Biochemist: What surface does the binder cover on this CinA domain protein from Alistipes putredinis?

Structural biologist: An exposed strand edge and the helices on either side. The binder's first strand pairs with that edge, while its helix and remaining strands rest against the flanks. All structures and outcomes here are computed, and none has been checked by experiment.

Biochemist: The target reads: MVAYSNESKSNLLGVDPETIACRGAVSEEVARQMAEGARRTAGADYAVATTGIAGPAGGTEQKPVGTVWMAVAGPHRTVTLLKQCGTDRGQIIDRASAFALALLRDEIERDAAGE

Our 94-residue starting minibinder reads: QEDEFEFSFVAVALKKENGKMILTIIKFYGPDKPKIIELTLMPDDKLKVEADGEYVFEGNKLKPVYKDDDSEDKKELYNWGSLLIKELKKLEKQ

Modelled complex:
């Protein structure tokens, strides 16, 4: 059976299917696992991942449209961040990208400063 | 309607190799299959696509699959790469 995007996250990046079932695809732990999986499989120094609801549909009361979890996996730790990125799909994508890149930059700078 | 929608998943892995900054961008397009784009920062500060194809993981290895023509999703991935490169260039100047 070909799985939905949630199963693809599990197969491709090693995201635990039980995490998706318990926390939802848009969640802190899914974002963390996505970033760590991407860093591992690409053999990279850093990886950043986002999972969110860009709309126009798909939101809920607890996770409205614009809800984005993001994570940065580096050589020493993985950090996560939750942001509400607006209500317009284009704006949500642009803001989520900017927040995720800022988080990545902050982690790289922190590692360089803390040597 | 599902909590997860078209923007639900993008992963970008960053490595520096032979003086070049290489980004591997993985975008899931619904339930079908991921698309993978590699972007390289060129000396003239433009982004060049070094690999523009579709790959899947088979175990822990990337494997090419049927190429799909989806320029809207590539545009989103270029936007990601452009923002990332701009921010990372600030760090290189430190």
């Amino acid at each position: 059976m070909v799985a939905y995007s949630n199963e693809s996250k599990s197969n491709l990046l090693g995201v635990d299917p039980e995490t998706i079932a318990c926390r939802g695809a848009v969640s802190e732990e899914v974002a963390r696992q996505m970033a760590e999986g991407a860093r591992r499989t690409a053999g990279a120094d850093y990886a950043v991942a986002t999972t969110g609801i860009a709309g126009p549909a798909g939101g809920t009361e607890q996770k409205p449209v614009g809800t984005v979890w993001m994570a940065v996996a580096g050589p020493h730790r993985t950090v996560t961040l939750l942001k509400q990125c607006g209500t317009d799909r284009g704006q949500i994508i642009d803001r989520a990208s900017a927040f995720a890149l800022a988080l990545l930059r902050d982690e790289i700078e922190r590692d360089a400063a803390g040597e | 309607q599902e909590d997860e929608f078209e923007f639900s998943f993008v992963a970008v892995a960053l490595k520096k190799e032979n003086g070049k900054m290489i980004l591997t961008i993985i975008k899931f397009y619904g339930p079908d299959k991921p698309k993978i784009i590699e972007l390289t920062l060129m000396p003239d500060d433009k982004l060049k696509v070094e690999a523009d194809g579709e790959y899947v993981f088979e175990g822990n290895k990337l494997k090419p699959v049927y190429k799909d023509d989806d320029s809207e999703d590539k545009k989103e991935l270029y936007n990601w790469g452009s923002l990332l490169i701009k921010e990372l260039k600030k760090l290189e100047k430190q």

Mutations are always in the binder. The first candidate takes loop residue Glu6 to Lys and strand residue Phe57 to Tyr. Glu6 grazes target Arg89, and Phe57 rests on target Leu12 and Thr41. Should these go into affinity maturation?

Structural biologist: They're optional; predicted binding seems unaffected, so the starting design remains the running best. Lys6 makes a backbone hydrogen bond with target Ala54 and meets Gly58, without evident benefit. Tyr57 keeps the same partners.

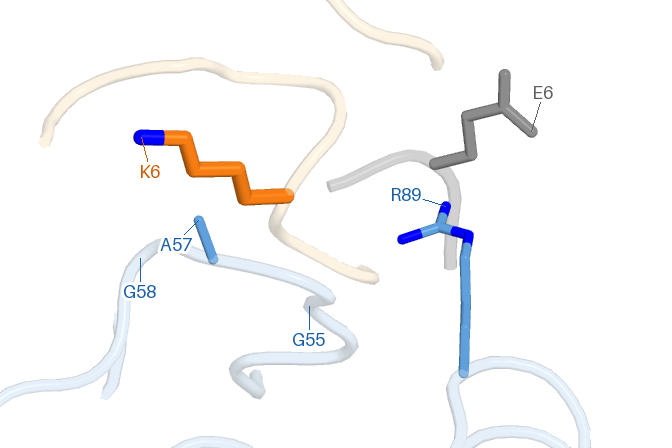
Glu6 to Lys near target Gly55, Gly58 and Arg89, with the old binder laid onto the new pose, the old side chain gray, the new orange and target residues blue. Only one of the repeated predictions is pictured each time, with dashes for its possible hydrogen bonds; some don't hold up in repeat predictions, and the text doesn't count them.

Biochemist: In the first strand, take Phe7 to Tyr and Leu14 to Val. Phe7 skims target Gly52, Ala54 and Arg89; Leu14 pairs through its backbone with target Asp45 and Tyr46. Would swapping improve our hit?

Structural biologist: Yes, a predicted improvement, and this becomes the running best. Tyr7 contacts target Val26 and Ile53 and hydrogen-bonds to the Gly58 backbone. Its hydroxyl may help seat the ring, though Val14, which preserves the pairing, could also contribute.

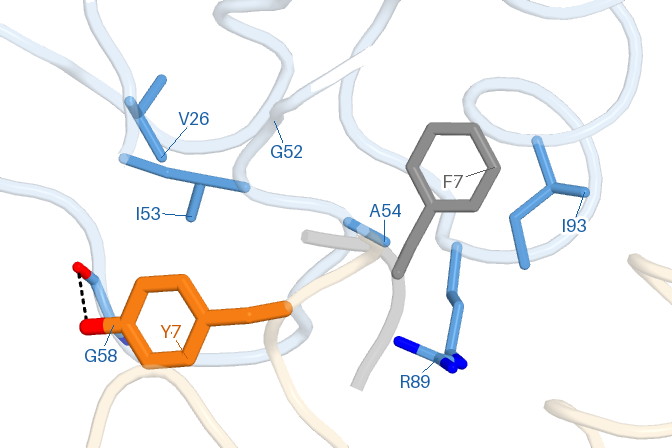
Phe7 to Tyr beside target Val26, Ile53 and Gly58.

Biochemist: In the helix, try Glu76 to Asp, Leu83 to Met and Glu87 to Leu. Glu76 touches target Ile93, Leu83 touches Ser97 and Leu101, and Glu87 salt-bridges to Arg105. Do these reduce affinity?

Structural biologist: Yes, predicted affinity drops. Asp76 hardly reaches target Ile93, Met83 keeps only Leu101, and Leu87 touches Arg105 but cannot pair with its charge. Those losses may outweigh a new salt bridge from binder Lys90 to target Glu109.

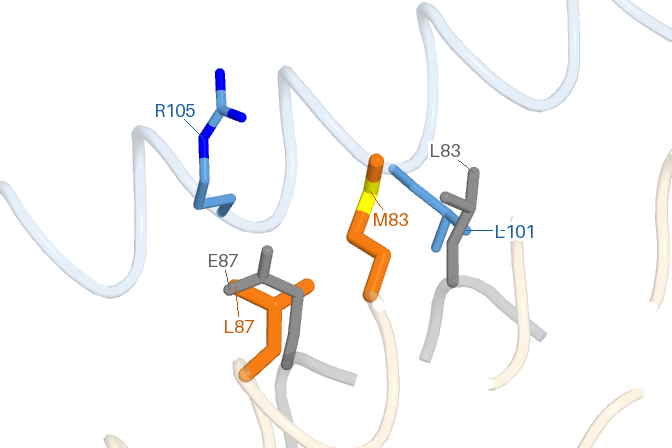
Leu83 to Met and Glu87 to Leu by target Leu101 and Arg105, with the old binder laid onto the new pose.

Biochemist: Consider Ser8 to Phe, Phe9 to Asp and Glu76 to Phe. Ser8 pairs with target Gly52, Phe9 rests on target Lys9, Ala25 and Thr51, and Glu76 meets Ile93. What happens to affinity?

Structural biologist: It rises in the prediction, and all three carry forward. Phe8 nestles against target Thr50, Ile93 and Ala96, and Phe76 also covers Ile93. Asp9 salt-bridges to target Lys9 and hydrogen-bonds to Thr51 and the Gly52 backbone. Neighboring strand residues point opposite ways, so this plausibly suits one greasy side and one polar side.

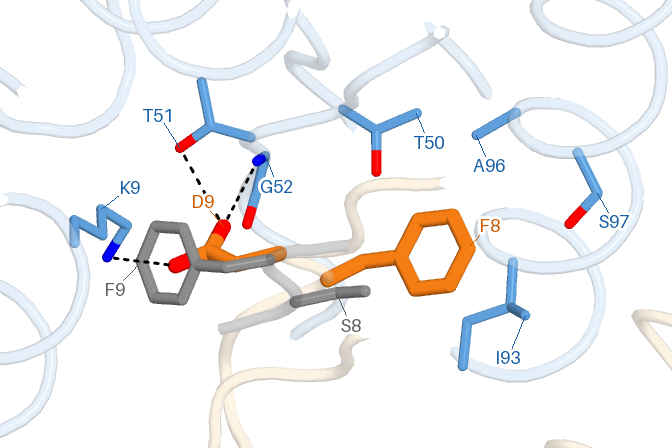
Ser8 to Phe and Phe9 to Asp among target Lys9, Thr50, Thr51, Ile93 and Ala96.

Biochemist: Lys15 hydrogen-bonds to the target's Ala42 backbone and touches Ala44, Trp80 hydrogen-bonds to target Ser97, and Glu87 leans on Leu101. Briefly: Lys15 to Phe, Trp80 to Phe, Glu87 to Gln, and binding?

Structural biologist: Severely impaired in the prediction, with no reliable placement of the binder. Neither phenylalanine side chain can donate a hydrogen bond, which may matter, but there are no trustworthy contacts to inspect.

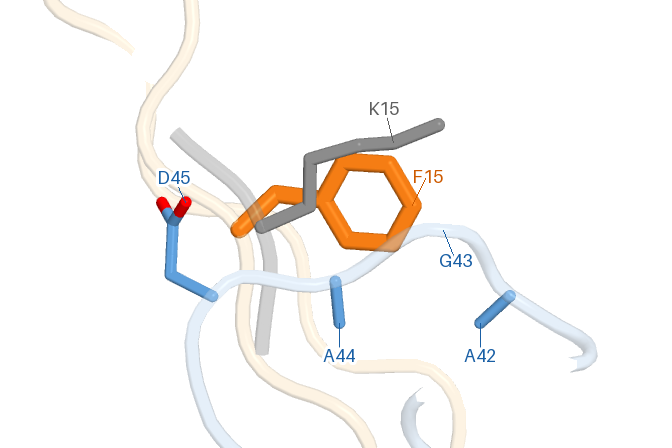
Lys15 to Phe, with target Ala42, Gly43, Ala44 and Asp45.

Biochemist: Should Ala11 to Tyr, Leu91 to Ala and Gln94 to Tyr go into maturation? Strand residue Ala11 grazes target Leu13, Ala38, Val48 and Ala49. Leu91 lies against target Arg105, Ile108 and Glu109, and terminal Gln94 brushes Glu109.

Structural biologist: No; they seem to undermine predicted binding badly. Tyr11 presses against target Leu13, Ala38 and Ala49, and Tyr94 reaches Asp45, Tyr46 and Ile108. But Ala91 scarcely makes contact, and binder Phe8 loses target Thr50. The ring at 11 may crowd the paired strands while the helix loses an anchor.

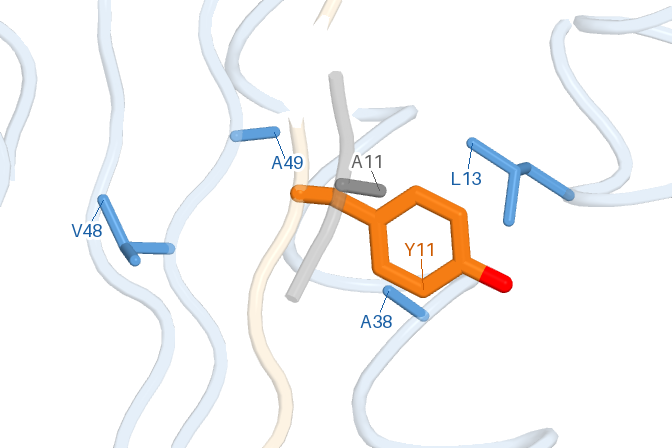
Ala11 to Tyr among target Leu13, Ala38, Val48 and Ala49.

Biochemist: Would swapping in Phe5 to Met, Val12 to Lys and Lys15 to Val improve the hit? Phe5's backbone bonds to target Arg89, Val12 pairs with and touches target Val48, and Lys15 meets Ala42 and Ala44.

Structural biologist: No, a large predicted setback, and the binding arrangement becomes uncertain. Putting a charge against hydrophobic target Val48 is one suspect; losing the lysine at 15 is another.

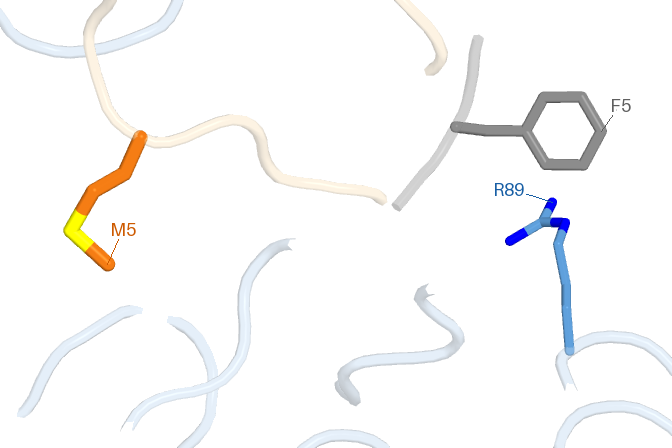
Phe5 to Met near target Arg89, with the variant laid onto the earlier design's pose.

Biochemist: Second-strand Phe28 covers target Ser8, Lys9, Leu13 and Met34. Gly30 makes a backbone bond with target Ser5, and Leu84 touches Leu101. Do Phe28 to Ile, Gly30 to Glu and Leu84 to Phe reduce affinity?

Structural biologist: Yes, the predicted affinity falls. Ile28 keeps only target Lys9, and Glu30 loses the backbone bond. Phe84 adds target Val48 and Leu104, apparently too little to replace the broad coverage of the ring at 28.

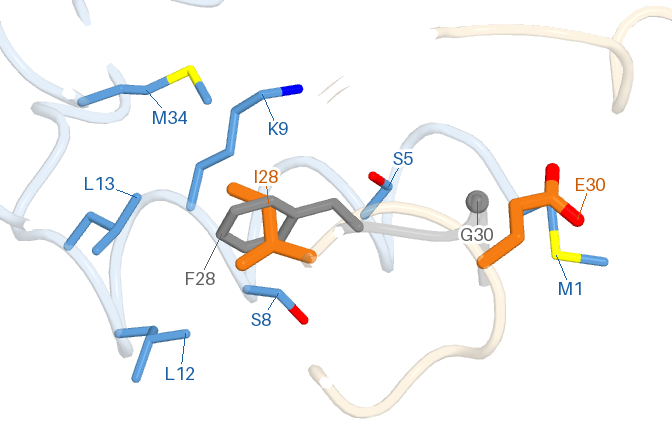
Phe28 to Ile and Gly30 to Glu near target Ser5, Lys9, Leu13 and Met34.

Biochemist: In the loops, what do Phe5 to Asp, Glu6 to Ser and Gly30 to Pro do to affinity? The old residues bond through their backbones, respectively to target Arg89, to Ala54 and Gly55, and to Ser5.

Structural biologist: Nothing meaningful; predicted affinity holds steady, and the running best stays. Asp5 and Ser6 keep those bonds, while Pro30 rests against target Ser5 instead. Relying on backbone contacts probably makes 5 and 6 tolerant.

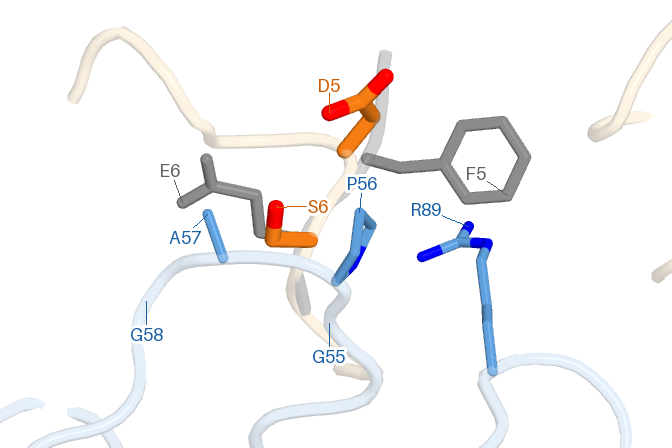
Phe5 to Asp and Glu6 to Ser beside target Gly55, Ala57 and Arg89.

Biochemist: Phe8 sits against target Thr50, Ile93 and Ala96, Val12 against Val48, and Trp80 bonds to Ser97. In short: Phe8 to Ile, Val12 to Ile, Trp80 to Ser, and binding?

Structural biologist: The prediction is weaker binding. Ile8 shifts to target Gly52 and Val68 while keeping Ile93, Ile12 retains Val48, and Ser80 only skims Leu101. Removing two aromatic rings probably leaves this flank underfilled.

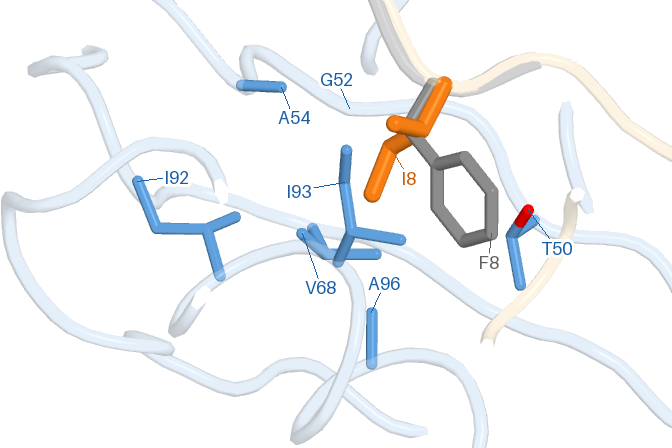
Phe8 to Ile among target Thr50, Val68, Ile93 and Ala96.

Biochemist: Should we advance Asp9 to Tyr, Val14 to Met and Gly30 to Arg? Asp9 bonds to target Lys9, Thr51 and Gly52, Val14 pairs with Asp45 and Tyr46, and Gly30 with Ser5.

Structural biologist: No; they seem to weaken modelled binding. Tyr9 touches target Ala25 and Thr51 but gives up the salt bridge and hydrogen bonds, a likely cost. Met14 adds packing against target Tyr46, while Arg30 finds no stable partner.

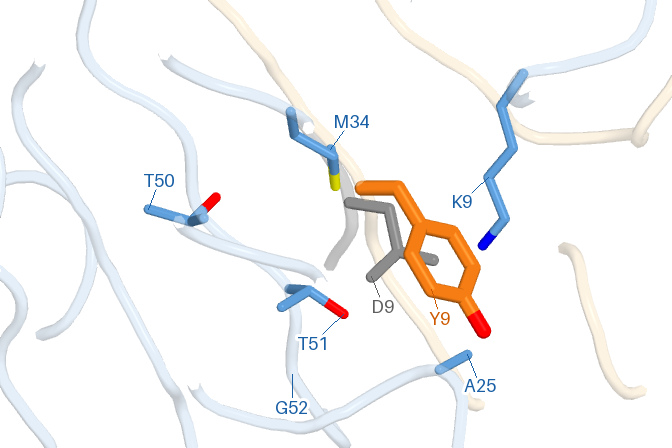
Asp9 to Tyr near target Lys9, Ala25, Thr51 and Gly52.

Biochemist: Take Glu6 to Pro, Val12 to Ala and Pro34 to Ile. Glu6 bonds to target Ala54 and Gly55, Val12 touches Val48, and third-strand Pro34 touches target Ser8 and Leu12. Is that a worthwhile swap?

Structural biologist: Yes, a predicted improvement and the new running best. Pro6 keeps the backbone bonds and rests on target Gly55 and Ala57. Ala12 retains only backbone pairing, and Ile34 makes light contact. Elsewhere, binder Gly59 gains a bond to target Asn11, and binder Leu84 reaches Leu104. Proline may stiffen the loop, or alanine may let the surfaces settle closer.

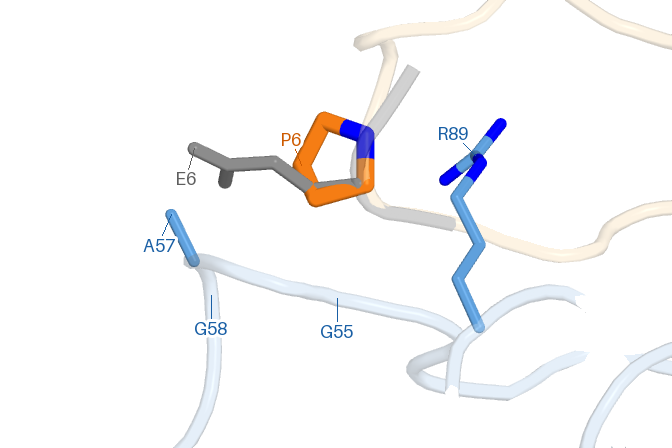
Glu6 to Pro beside target Gly55, Ala57 and Gly58.

Biochemist: Do Val14 to Asn, Ile26 to Thr, Phe28 to Met and Pro31 to Leu reduce affinity? Val14 pairs with target Asp45 and Tyr46, Ile26 touches Leu12, Phe28 spans Ser8, Lys9, Leu12, Leu13 and Met34, and Pro31 meets Tyr4.

Structural biologist: Yes, it is predicted to decline. Asn14 adds a bond to the target's Tyr46 backbone, and Thr26 and Leu31 keep their partners. Met28, however, loses target Lys9 and Met34, again suggesting that this patch prefers a broad ring.

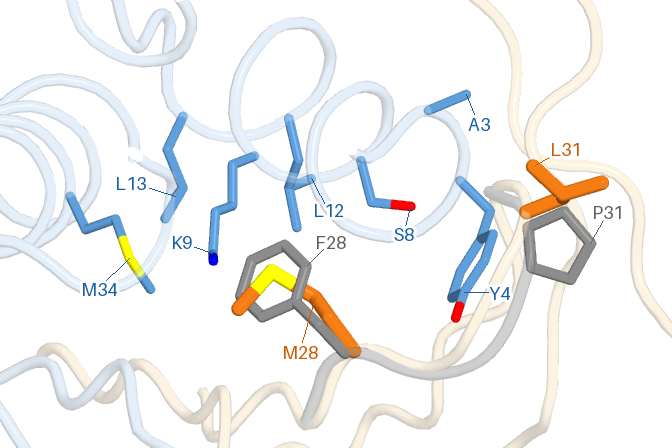
Phe28 to Met and Pro31 to Leu near target Tyr4, Lys9, Leu12 and Met34.

Biochemist: What do Lys15 to Arg and Glu87 to Asp do to affinity? Lys15 contacts target Ala42, Gly43 and Ala44; Glu87 touches Leu101 and salt-bridges to Arg105.

Structural biologist: Little in the prediction, so we keep the running best. Arg15 retains only target Ala44, and Asp87 preserves the salt bridge. Conserving both charges may be enough here.

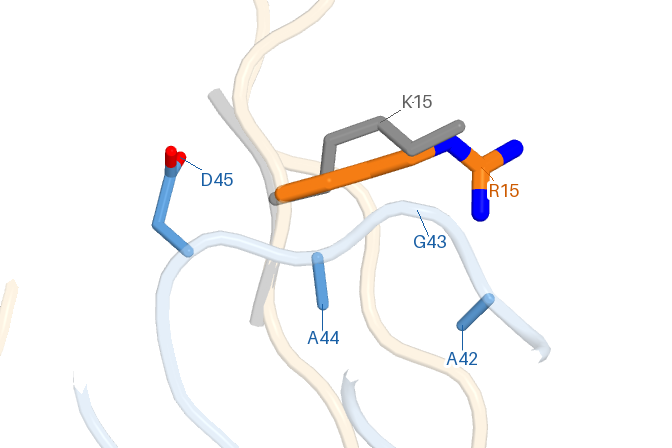
Lys15 to Arg beside target Ala42, Gly43 and Ala44.

Biochemist: Phe8 contacts target Thr50, Ile93 and Ala96, Ala12 pairs with Val48, Pro31 touches Tyr4, and Asp32 grazes Tyr4 and Ser8. Briefly: Phe8 to His, Ala12 to Trp, Pro31 to Trp, Asp32 to Asn, and binding?

Structural biologist: Greatly impaired, as modelled. His8 keeps target Ile93 and its Gly52 pairing but loses Thr50 and Ala96. Trp12 presses on target Val48, while Trp31 and Asn32 offer almost no contact. A polar ring in a greasy site and extra bulk at 12 could both hurt.

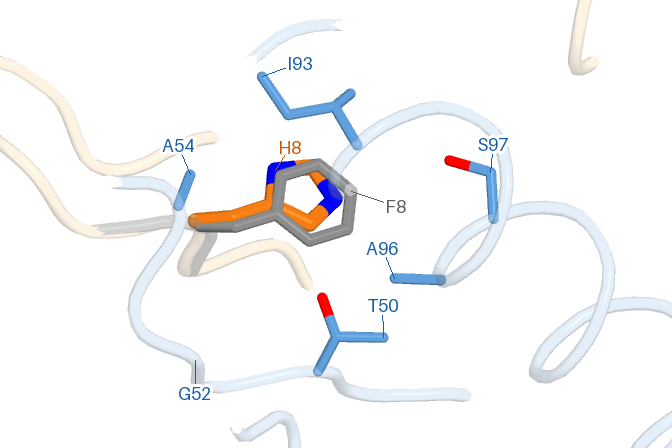
Phe8 to His among target Thr50, Ile93 and Ala96.

Biochemist: Should Phe8 to Tyr, Val10 to Ala and Phe76 to Ala go into maturation? Phe8 has those same partners, Val10 pairs with target Thr50, and Phe76 covers Ile93.

Structural biologist: No; they seem to undermine predicted binding. Tyr8 keeps the packing and hydrogen-bonds to target Ser97, while binder Trp80 loses its bond there, suggesting competition. Ala10 still pairs, but Ala76 leaves target Ile93, so tyrosine cannot be singled out.

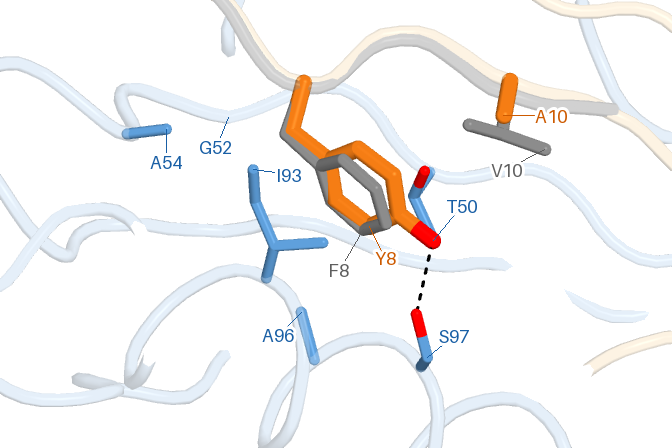
Phe8 to Tyr and Val10 to Ala near target Thr50, Ile93 and Ser97.

Biochemist: Would swapping in Lys16 to Glu, Met21 to Leu, Tyr29 to Ala and Leu91 to Ile improve our hit? Lys16's backbone bonds to target Asp45, Met21 and Tyr29 have no lasting contacts, and Leu91 meets target Arg105, Ile108 and Glu109.

Structural biologist: Yes, a predicted improvement, and all four join the running best. Each new residue has the same partners as before, or still none, so the contacts don't explain the gain.

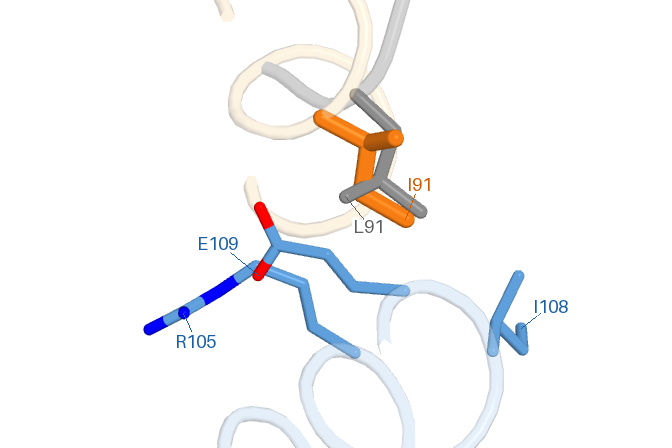
Leu91 to Ile against target Arg105, Ile108 and Glu109.

Biochemist: Loop residue Glu4 salt-bridges to target Arg89, and Leu83 now just brushes target Leu101. Do Glu4 to Asn and Leu83 to Lys reduce affinity?

Structural biologist: No, predicted affinity is about the same, and we keep the running best. Asn4 loses the bridge, and Lys83 skims target Asp94 and Leu101. That peripheral charge pair seems dispensable.

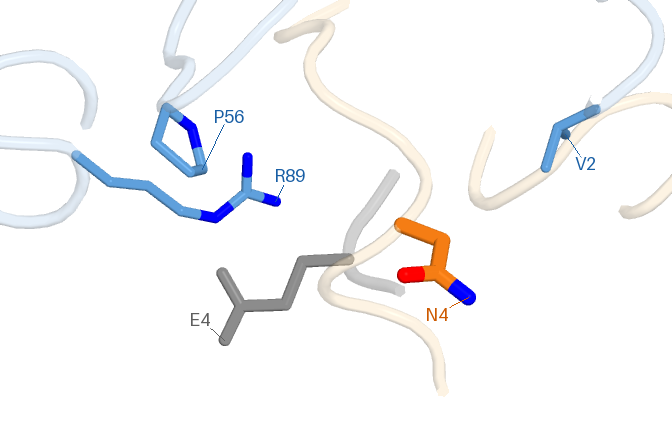
Glu4 to Asn near target Val2, Pro56 and Arg89.

Biochemist: What do Glu4 to Met, Lys15 to Arg, Glu16 to Asp and Leu83 to Phe do to affinity? The old residues meet, respectively, target Arg89, Gly43 and Ala44, Asp45, and faintly Leu101.

Structural biologist: They lower it sharply in the prediction, leaving no dependable pose. Arg15 and losing Glu4 are each tolerated in other candidates, so Asp16, Phe83 or the combination may be responsible.

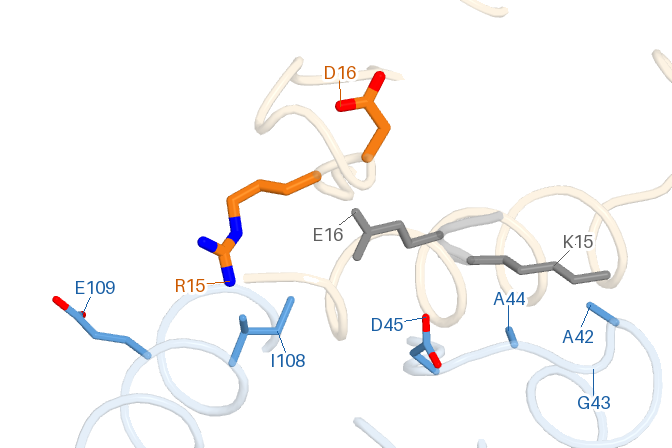
Lys15 to Arg and Glu16 to Asp near target Ala44 and Asp45, with the variant laid onto the earlier design's pose.

Biochemist: Which design comes out best overall?

Structural biologist: The one completed by Glu16, Leu21, Ala29 and Ile91. It is predicted to bind far better than the start, with a confidently modelled interface. Its sequence is: QEDEFPYFDVAAAVKEENGKLILTIIKFAGPDKIKIIELTLMPDDKLKVEADGEYVFEGNKLKPVYKDDDSEDKKFLYNWGSLLIKELKKIEKQ

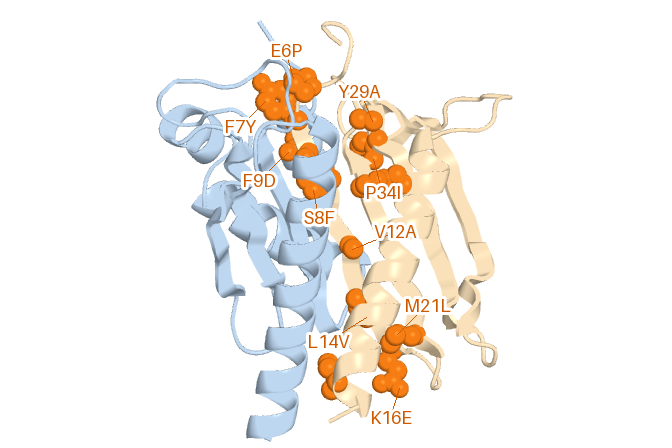
The final complex, with the target pale blue, the binder pale orange and side chains differing from the start as orange spheres.

Biochemist: So what does this target want from a binder?

Structural biologist: The predictions favor a strand whose backbone, from binder positions 6 to 16, follows target Gly55 back to Asp45. Along it, they favor phenylalanine at 8 against target Ile93 and Ala96, aspartate at 9 facing target Lys9, small residues at 11 and 12, and a positive residue at 15. The best design also has Pro6 and Tyr7 near the target's loop.

On one flank, binder Phe28 covers target Leu12, Leu13 and Met34. On the other, the predictions favor tryptophan at 80 by target Ser97, an acid at 87 for Arg105, and a branched hydrophobe at 91 against Ile108.

They disfavor bulk at 11 or 12, charge at 12, and giving up the rings at 8, 28 or 80. Since the mutations come in groups, each of these preferences remains an inference.